A helical surface that mixes carboxylates with small nonpolar patches poses a double problem: a binder must cover the hydrocarbon while compensating any charged group it takes away from water. Here that surface belongs to an MmcQ/YjbR family DNA-binding protein, and the binder is a nanobody. All structures and binding outcomes below are computed predictions, not measurements.

Target: MADWYDVARIAAALPETDEQTPRTWRVRKKRIAWERPLRKADLAALGADAPTGDILGVRVSDEGVKLALVADDPAVYFTTPHFDGYPIVLIRLAAIEPDELEELVTEAWLTQAPATLVEKFLADVQ

Starting nanobody: QVQLQESGGGLVQAGGSLRLSCAAAGRLDINIYIGWFRQAPGKEREFVGTMRFNLGTTYYADSVKGRFIISRDNAKNTVYLQMNSLKPEDTAVYYCAASLALVKKASTIDYWGQGTQVTVSS

Structure prediction before any mutation:
Amino acid sequence: MADWYDVARIAAALPETDEQTPRTWRVRKKRIAWERPLRKADLAALGADAPTGDILGVRVSDEGVKLALVADDPAVYFTTPHFDGYPIVLIRLAAIEPDELEELVTEAWLTQAPATLVEKFLADVQ
Amino acid sequence: QVQLQESGGGLVQAGGSLRLSCAAAGRLDINIYIGWFRQAPGKEREFVGTMRFNLGTTYYADSVKGRFIISRDNAKNTVYLQMNSLKPEDTAVYYCAASLALVKKASTIDYWGQGTQVTVSS
């Protein structure tokens, strides 16, 4: 299962990605992943089924991608009404495997990074 | 609307290789993933691997890592599955699959091909 060390390790391997605010990762000022605990309104909306433990917010390319991930693995991926219409998925950090977390955070980076940086990254790793 | 057409299935001895092709037609979203699922007799369709087509990034199920390689031909809108070191447990109907997200459950896939049989004899 994944933890905050895994998130930090994965993000550190991505070009021009930093953690200027604790547990918030950005590529050139664009947020890709961050600690996002459930707030009072989220807990009220989710009720008894509200996930517990550490929660990671991750940027995705659009709301359709978010909904597909939630449908694909609801034990790992979820959302709240606060995020309706936003391209952000929430993750139960303890439920995701480190390899899947790496895929997800790397995909968020590919979405947010400038095209020239993406092209260089892909040329170096392929 | 996306149409997917597989080819290249057949019978092969254990340890052998096959290459499957999936030709994609229609409107391909810039973020489309095109990849492969398989279904062995009496089992559910399982994820094999996929590619974010326009970036070329690939993702694989653990059971096939190191043996199967996904590649593409951009000019033909075609994705390939090179299957090496085949084992009898790789015997299945292989389906080309397309989606707009990196998803791994059959129920979340948007588009399917017709399937092509791969049989690996011992």
């Amino acid at each position: 299962m994944a933890d905050w060390y895994d998130v930090a390790r994965i993000a550190a391997a991505l070009p021009e990605t930093d953690e200027q605010t604790p547990r918030t990762w950005r590529v050139r000022k664009k947020r890709i992943a961050w600690e996002r605990p459930l707030r009072k309104a989220d807990l009220a909306a989710l009720g008894a089924d509200a996930p517990t433990g550490d929660i990671l917010g991750v940027r995705v390319s659009d709301e359709g991608v978010k909904l597909a991930l939630v449908a694909d693995d609801p034990a790992v991926y979820f959302t709240t009404p606060h995020f309706d219409g936003y391209p952000i998925v929430l993750i139960r950090l303890a439920a995701i495997e480190p390899d899947e977390l790496e895929e997800l955070v790397t995909e968020a980076w590919l979405t947010q990074a400038p095209a020239t940086l993406v092209e260089k990254f892909l040329a170096d790793v392929q | 609307q996306v149409q997917l057409q597989e080819s290249g299935g057949g019978l092969v001895q254990a340890g052998g290789s096959l290459r499957l092709s999936c030709a994609a037609a229609g409107r391909l979203d810039i973020n489309i993933y095109i990849g492969w699922f398989r279904q062995a007799p009496g089992k559910e369709r399982e994820f094999v691997g996929t590619m974010r087509f326009n970036l070329g990034t690939t993702y694989y199920a653990d059971s096939v890592k190191g043996r199967f390689i996904i590649s593409r031909d951009n000019a033909k809108n075609t994705v390939y599955l090179q299957m090496n070191s085949l084992k009898p447990e790789d015997t299945a109907v292989y389906y080309c699959a397309a989606s707009l997200a990196l998803v791994k459950k059959a129920s979340t896939i948007d588009y399917w091909g017709q399937g092509t049989q791969v049989t690996v004899s011992s």

Numbering is sequential along each chain, not by an antibody scheme. Swaps are always in the nanobody, and the residues they contact are the target's. The starting design serves as the current lead until a variant betters it.

The first round makes Thr108Phe in CDR3, where the threonine rests against Ala71 and Asp72 and hydrogen-bonds to the latter. This variant's predicted binding is weaker than the current lead's. Phenylalanine keeps both neighbours but not the bond, and the nanobody shifts, breaking its tyrosines' bonds to target Glu107. The ring is probably too bulky.

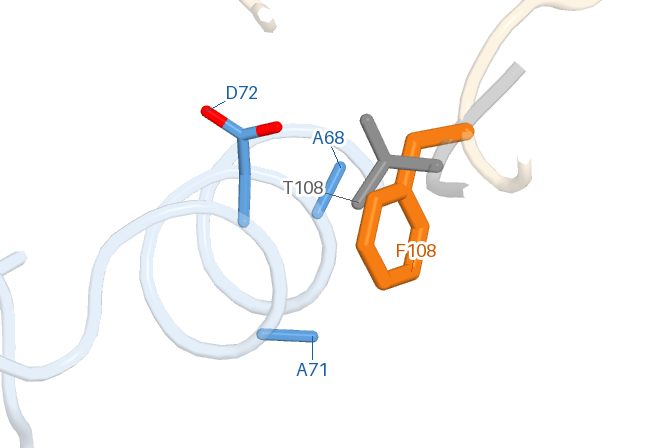
Thr108Phe, with the old side chain gray, the new one orange, and target Ala68, Ala71 and Asp72 blue. In every panel, a dashed line is a polar contact in that particular model; a bond that most other predictions lack is treated as absent in the text.

Gly56Pro and Tyr59Gly follow in CDR2. The glycine grazes Gln126, while the tyrosine lies against Glu103 and Glu107, hydrogen-bonding to the latter. With these swaps, predicted binding suffers. The pose moves, Pro56 only brushes Val125, and Gly59 holds no lasting contact. Losing the tyrosine is a plausible cause, though proline's stiffness may contribute.

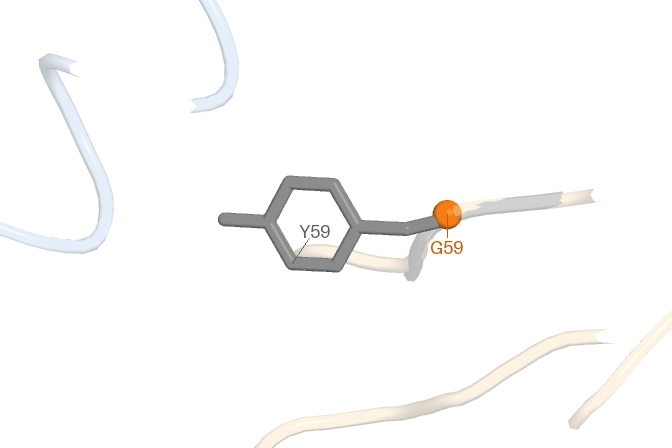
Tyr59Gly, with the old binder laid onto the new pose and no target residue near enough to draw.

The next round pairs Asn54Ile in CDR2 with Val103Tyr in CDR3. The asparagine has no regular partner, and the valine meets Ala68 and Asp72. Per the model, binding moves upward, and this variant becomes the current lead. In a shifted pose, Ile54 meets Leu122, Tyr103 adds Leu69, and the nanobody's Tyr33 trades target Glu107 for Glu103. Either new nonpolar contact could explain the gain.

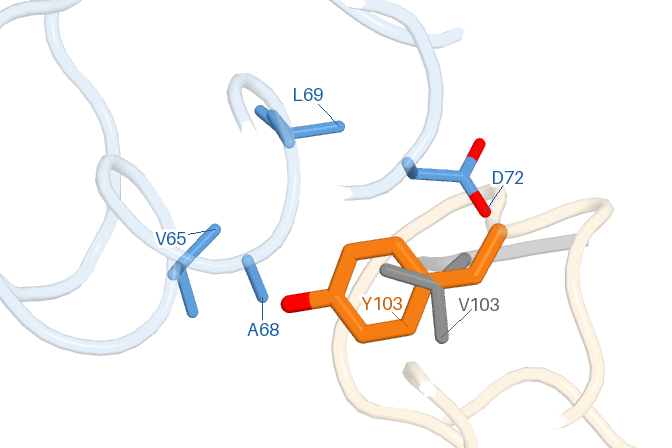
Val103Tyr beside target Val65, Ala68, Leu69 and Asp72.

Tyr103Val then removes the ring lying on Ala68, Leu69 and Asp72. Computed binding is stronger than the current lead's, so valine is carried forward. It reaches the same residues, suggesting that a compact side chain suffices. Asn54Ile is now the only difference from the start and earns the credit for the net gain.

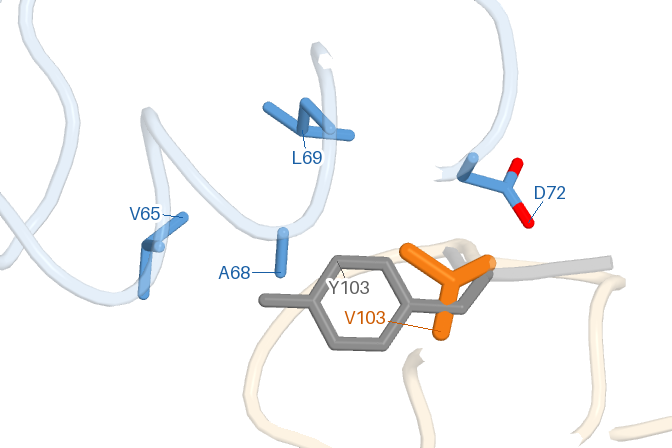
Tyr103Val beside target Val65, Ala68, Leu69 and Asp72.

Leu55Asn changes a CDR2 residue that skims Thr106, Leu110, Phe121, Leu122 and Val125, while Ala101Asn changes a CDR3 residue seated on Leu69. Predicted binding suffers badly. The model cannot place this nanobody reliably, so its contacts are unknown, but both swaps may be costly for putting amides in largely nonpolar surroundings.

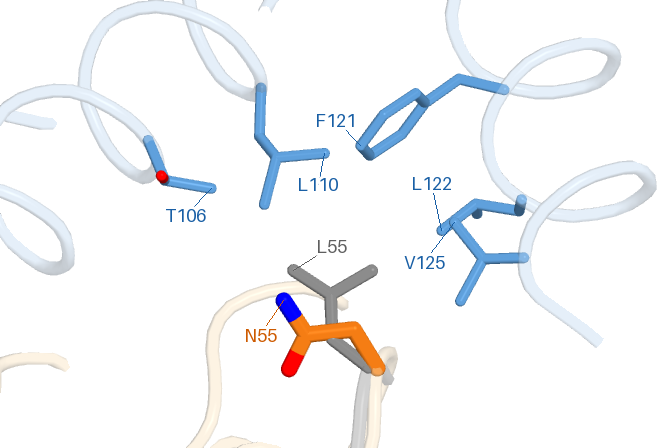
Leu55Asn, laid onto the earlier pose, near target Thr106, Leu110, Phe121, Leu122 and Val125.

Tyr33His in CDR1 comes with Thr108Val, replacing side chains that hydrogen-bond to Glu103 and Asp72, respectively. Modelled binding moves neither up nor down, and the current lead stays. His33 only grazes Glu103 and Glu107, while Val108 still fits against Ala71 and Asp72. Neither bond seems essential, although new contacts, including nanobody Leu55 on target Leu122, may compensate.

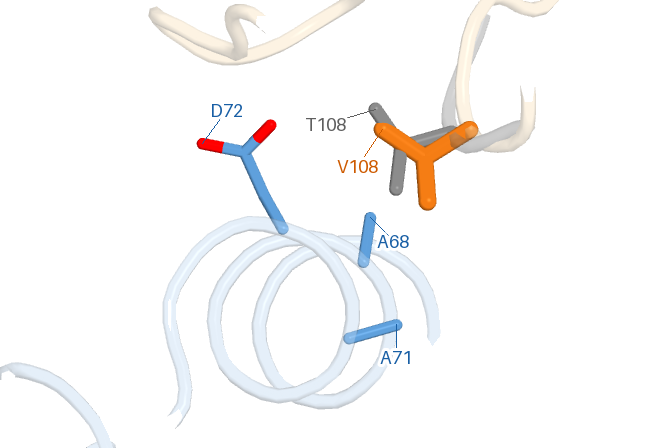
Thr108Val beside target Ala68, Ala71 and Asp72.

Tyr33Leu alone replaces the same partner of Glu103. This variant is predicted to bind more weakly than the current lead. Leucine finds no stable contact. Since histidine appears tolerable without the hydrogen bond, a flat or polar side chain may matter more than the bond itself.

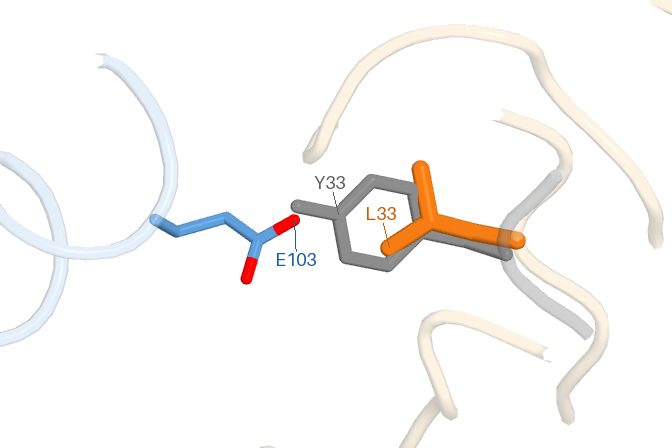
Tyr33Leu beside target Glu103.

Asn31Ile alters a CDR1 residue that leans on Glu107 and hydrogen-bonds to Thr111. Here computed binding suffers heavily. Isoleucine keeps neither contact, probably because a branched hydrocarbon cannot stand in for an amide among polar partners.

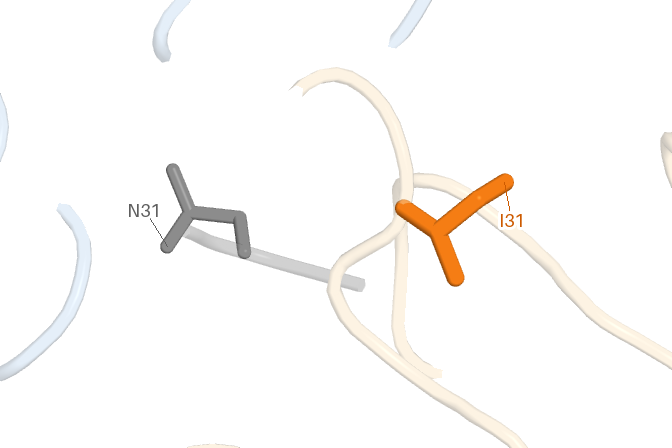
Asn31Ile, with the old binder laid onto the new pose and no target residue within drawing range.

Tyr59Asp and Val103Thr arrive together. The tyrosine now touches Asp99 and bonds to Glu103, and the valine covers Ala68, Leu69 and Asp72. Per the model, binding moves sharply downward, and no dependable pose emerges. A carboxylate among acids and a hydroxyl on a nonpolar patch could each be responsible.

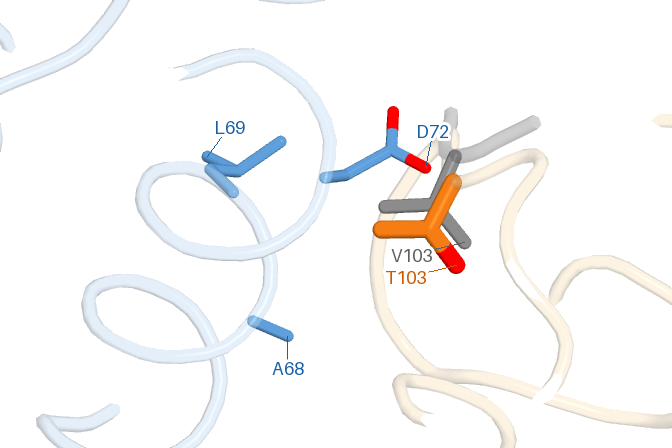
Val103Thr with target Ala68, Leu69 and Asp72.

Arg52Lys in CDR2 is joined by Ala101Leu. The arginine forms a salt bridge with Glu103, bonds to its backbone and lies against Glu107, while the alanine touches Leu69. Predicted binding is far weaker than the current lead's, with no trustworthy placement. Lysine may fail to reproduce arginine's spread of hydrogen bonds, or leucine may not fit.

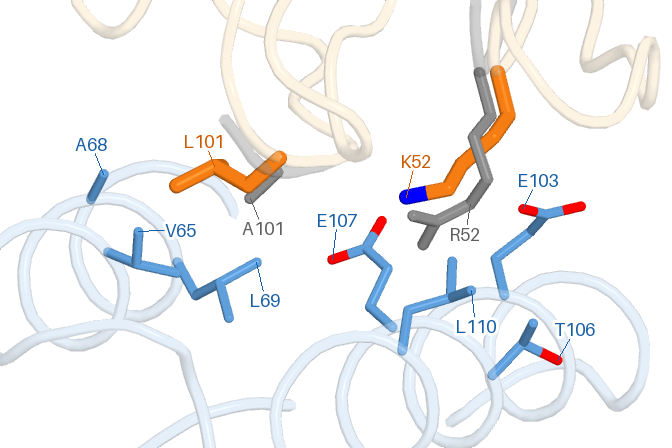
Arg52Lys and Ala101Leu with target residues including Val65, Leu69, Glu103 and Glu107.

Leu100Arg and Lys104Arg both fall in CDR3. The leucine brushes Asp62, Val65 and Glu107, and the lysine's backbone bonds to Asp72. With this pair, predicted binding improves, and both swaps enter the current lead. Arg100 forms a salt bridge with Asp62 and lies on Val65, while Arg104 keeps the backbone bond and pairs with target Glu100. Reaching these acids likely helps, though the swaps' shares cannot be separated.

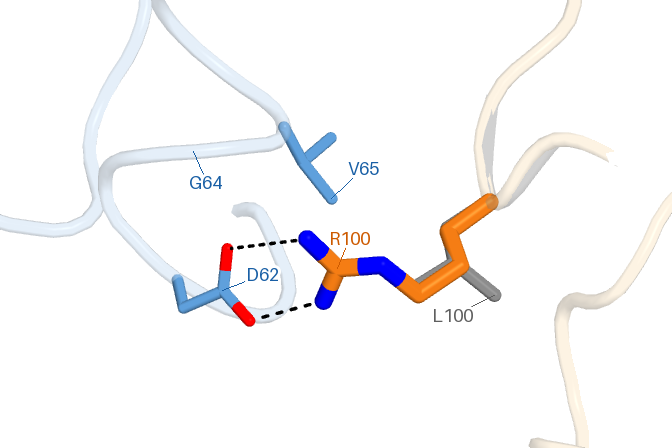
Leu100Arg beside target Asp62, Gly64 and Val65.

Leu55Ile and Arg104Ile replace, respectively, a loose neighbour of Thr106, Phe121, Leu122 and Val125 and the new partner of Glu100. Modelled binding drops steeply, leaving the pose uncertain. Isoleucine cannot form the salt bridge, and its branching near the backbone might disturb either loop.

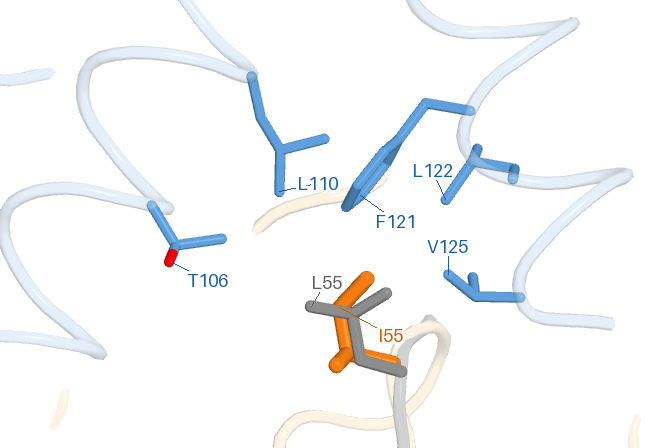
Leu55Ile, laid onto the earlier pose, near target Thr106, Leu110, Phe121, Leu122 and Val125.

Asn31Asp is combined with Val103Ile. The asparagine now bonds to Ser61 and Thr111 beside Glu107, and the valine still covers Ala68, Leu69 and Asp72. Binding is expected to be weaker than the current lead's. Asp31 keeps the Ser61 bond but loses Thr111 and brings negative charge near Glu107, while Ile103 loses Leu69. Repulsion and poorer fit may both count.

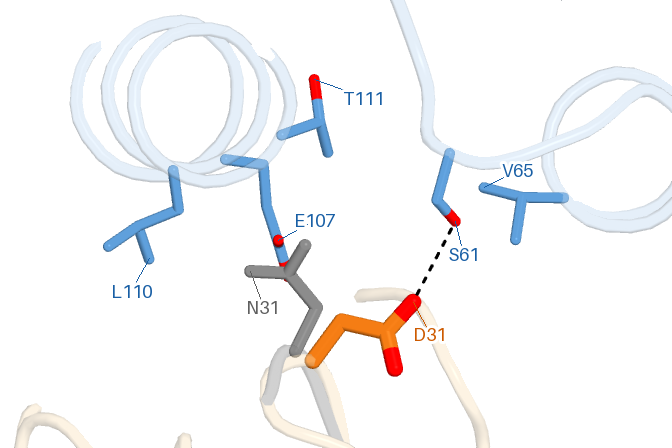
Asn31Asp among target Ser61, Val65, Glu107, Leu110 and Thr111.

Ala101His puts a ring where a methyl group meets Leu69. On this swap, predicted binding suffers severely. Histidine touches both Val65 and Leu69, but the nanobody's Val103 loses its hold on Ala68 and Leu69. The larger residue seems to pry the neighbouring part of CDR3 away.

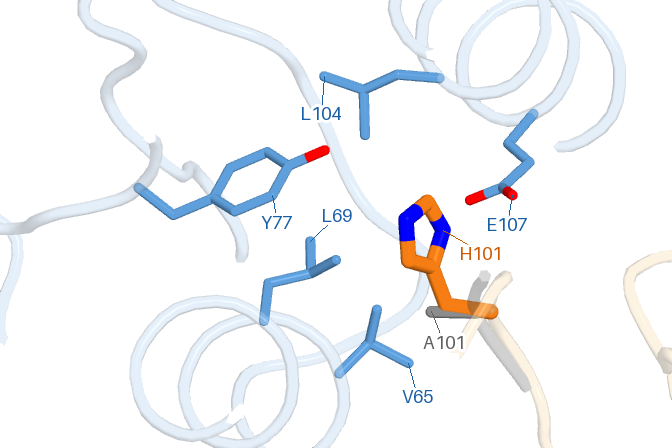
Ala101His among target Val65, Leu69, Tyr77, Leu104 and Glu107.

Ile54Val and Thr57Lys change CDR2, where the isoleucine rests on Leu122 and the threonine grazes Glu103. Per the model, binding holds about level, and neither swap is kept. Valine preserves the Leu122 contact, while lysine only skirts Asp99, Glu102 and Glu103. A charge without a definite partner apparently adds little.

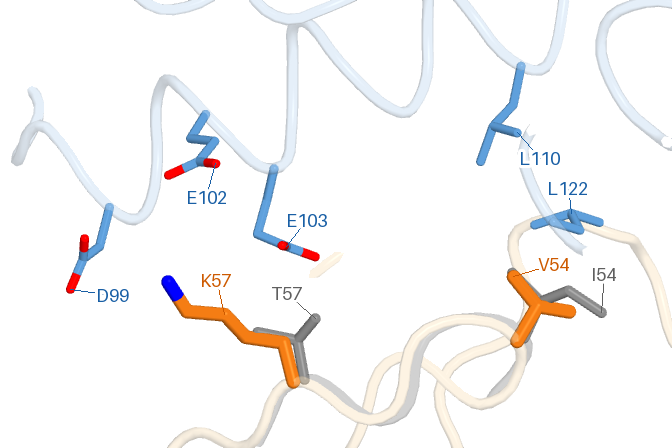
Ile54Val and Thr57Lys with target Asp99, Glu102, Glu103, Leu110 and Leu122.

Ala101Leu and Val103Leu enlarge two residues that share Leu69, the valine also meeting Ala68 and Asp72. This variant's computed binding is far weaker than the current lead's. There is no reliable structure to inspect, but crowding would fit the other enlargements tried at nanobody position 101.

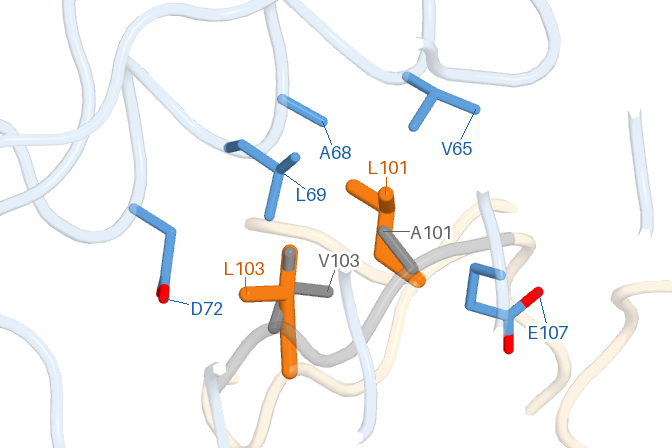
Ala101Leu and Val103Leu with target Val65, Ala68, Leu69, Asp72 and Glu107.

Leu55Arg replaces the leucine hovering near Thr106 and Leu122, while Arg100Glu reverses the charge paired with Asp62. Predicted binding suffers greatly. Arg55 gains a salt bridge to Glu102 and a hydrogen bond to Thr106, but the new glutamate faces Asp62, and the nanobody's Asn31 loses its bonds to Ser61 and Thr111. Repulsion and lost bonds probably outweigh the gains.

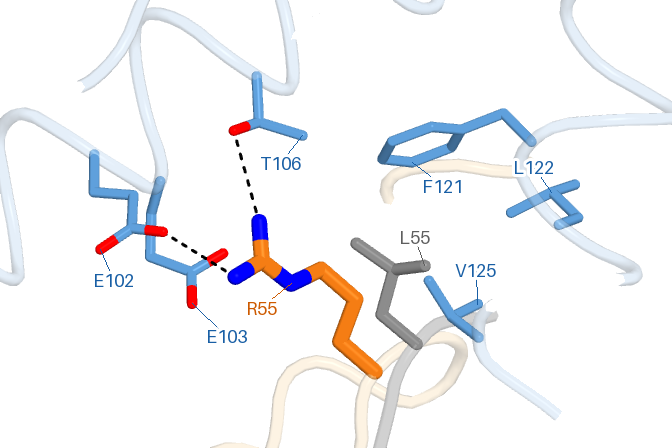
Leu55Arg near target Glu102, Glu103, Thr106, Phe121, Leu122 and Val125.

The best design overall carries Asn54Ile, Leu100Arg and Lys104Arg. It is predicted to bind far better than the start, with a confidently modelled interface.

Final nanobody: QVQLQESGGGLVQAGGSLRLSCAAAGRLDINIYIGWFRQAPGKEREFVGTMRFILGTTYYADSVKGRFIISRDNAKNTVYLQMNSLKPEDTAVYYCAASRALVRKASTIDYWGQGTQVTVSS

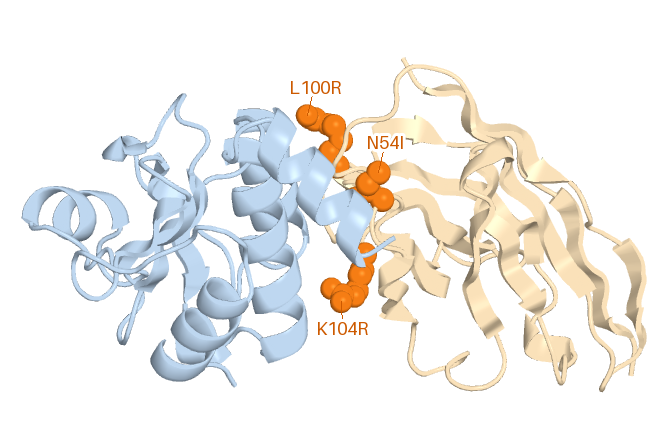
The final complex, with the target pale blue, the nanobody pale orange and the side chains changed from the start as orange spheres.

The predictions favor a binder that gives this target's acids specific partners: Arg52 for target Glu103 and Glu107, Arg100 for target Asp62, and Arg104 for target Glu100, though these arginines were only tested in paired swaps. Neutral polar groups complete the network, with the binder's Asn31 bonding to target Ser61 and Thr111, and its Tyr33 and Tyr59 to target Glu103.

On the nonpolar patches, they favor an aliphatic residue at binder position 54 against target Leu122, and compact side chains (Ala101, Val103, Thr108) along the target helix from Ala68 to Asp72, where the CDR3 backbone also bonds. They disfavor added bulk along that helix, above all at binder position 101, as well as purely aliphatic residues at binder positions 31 and 33 and carboxylates facing the target's own.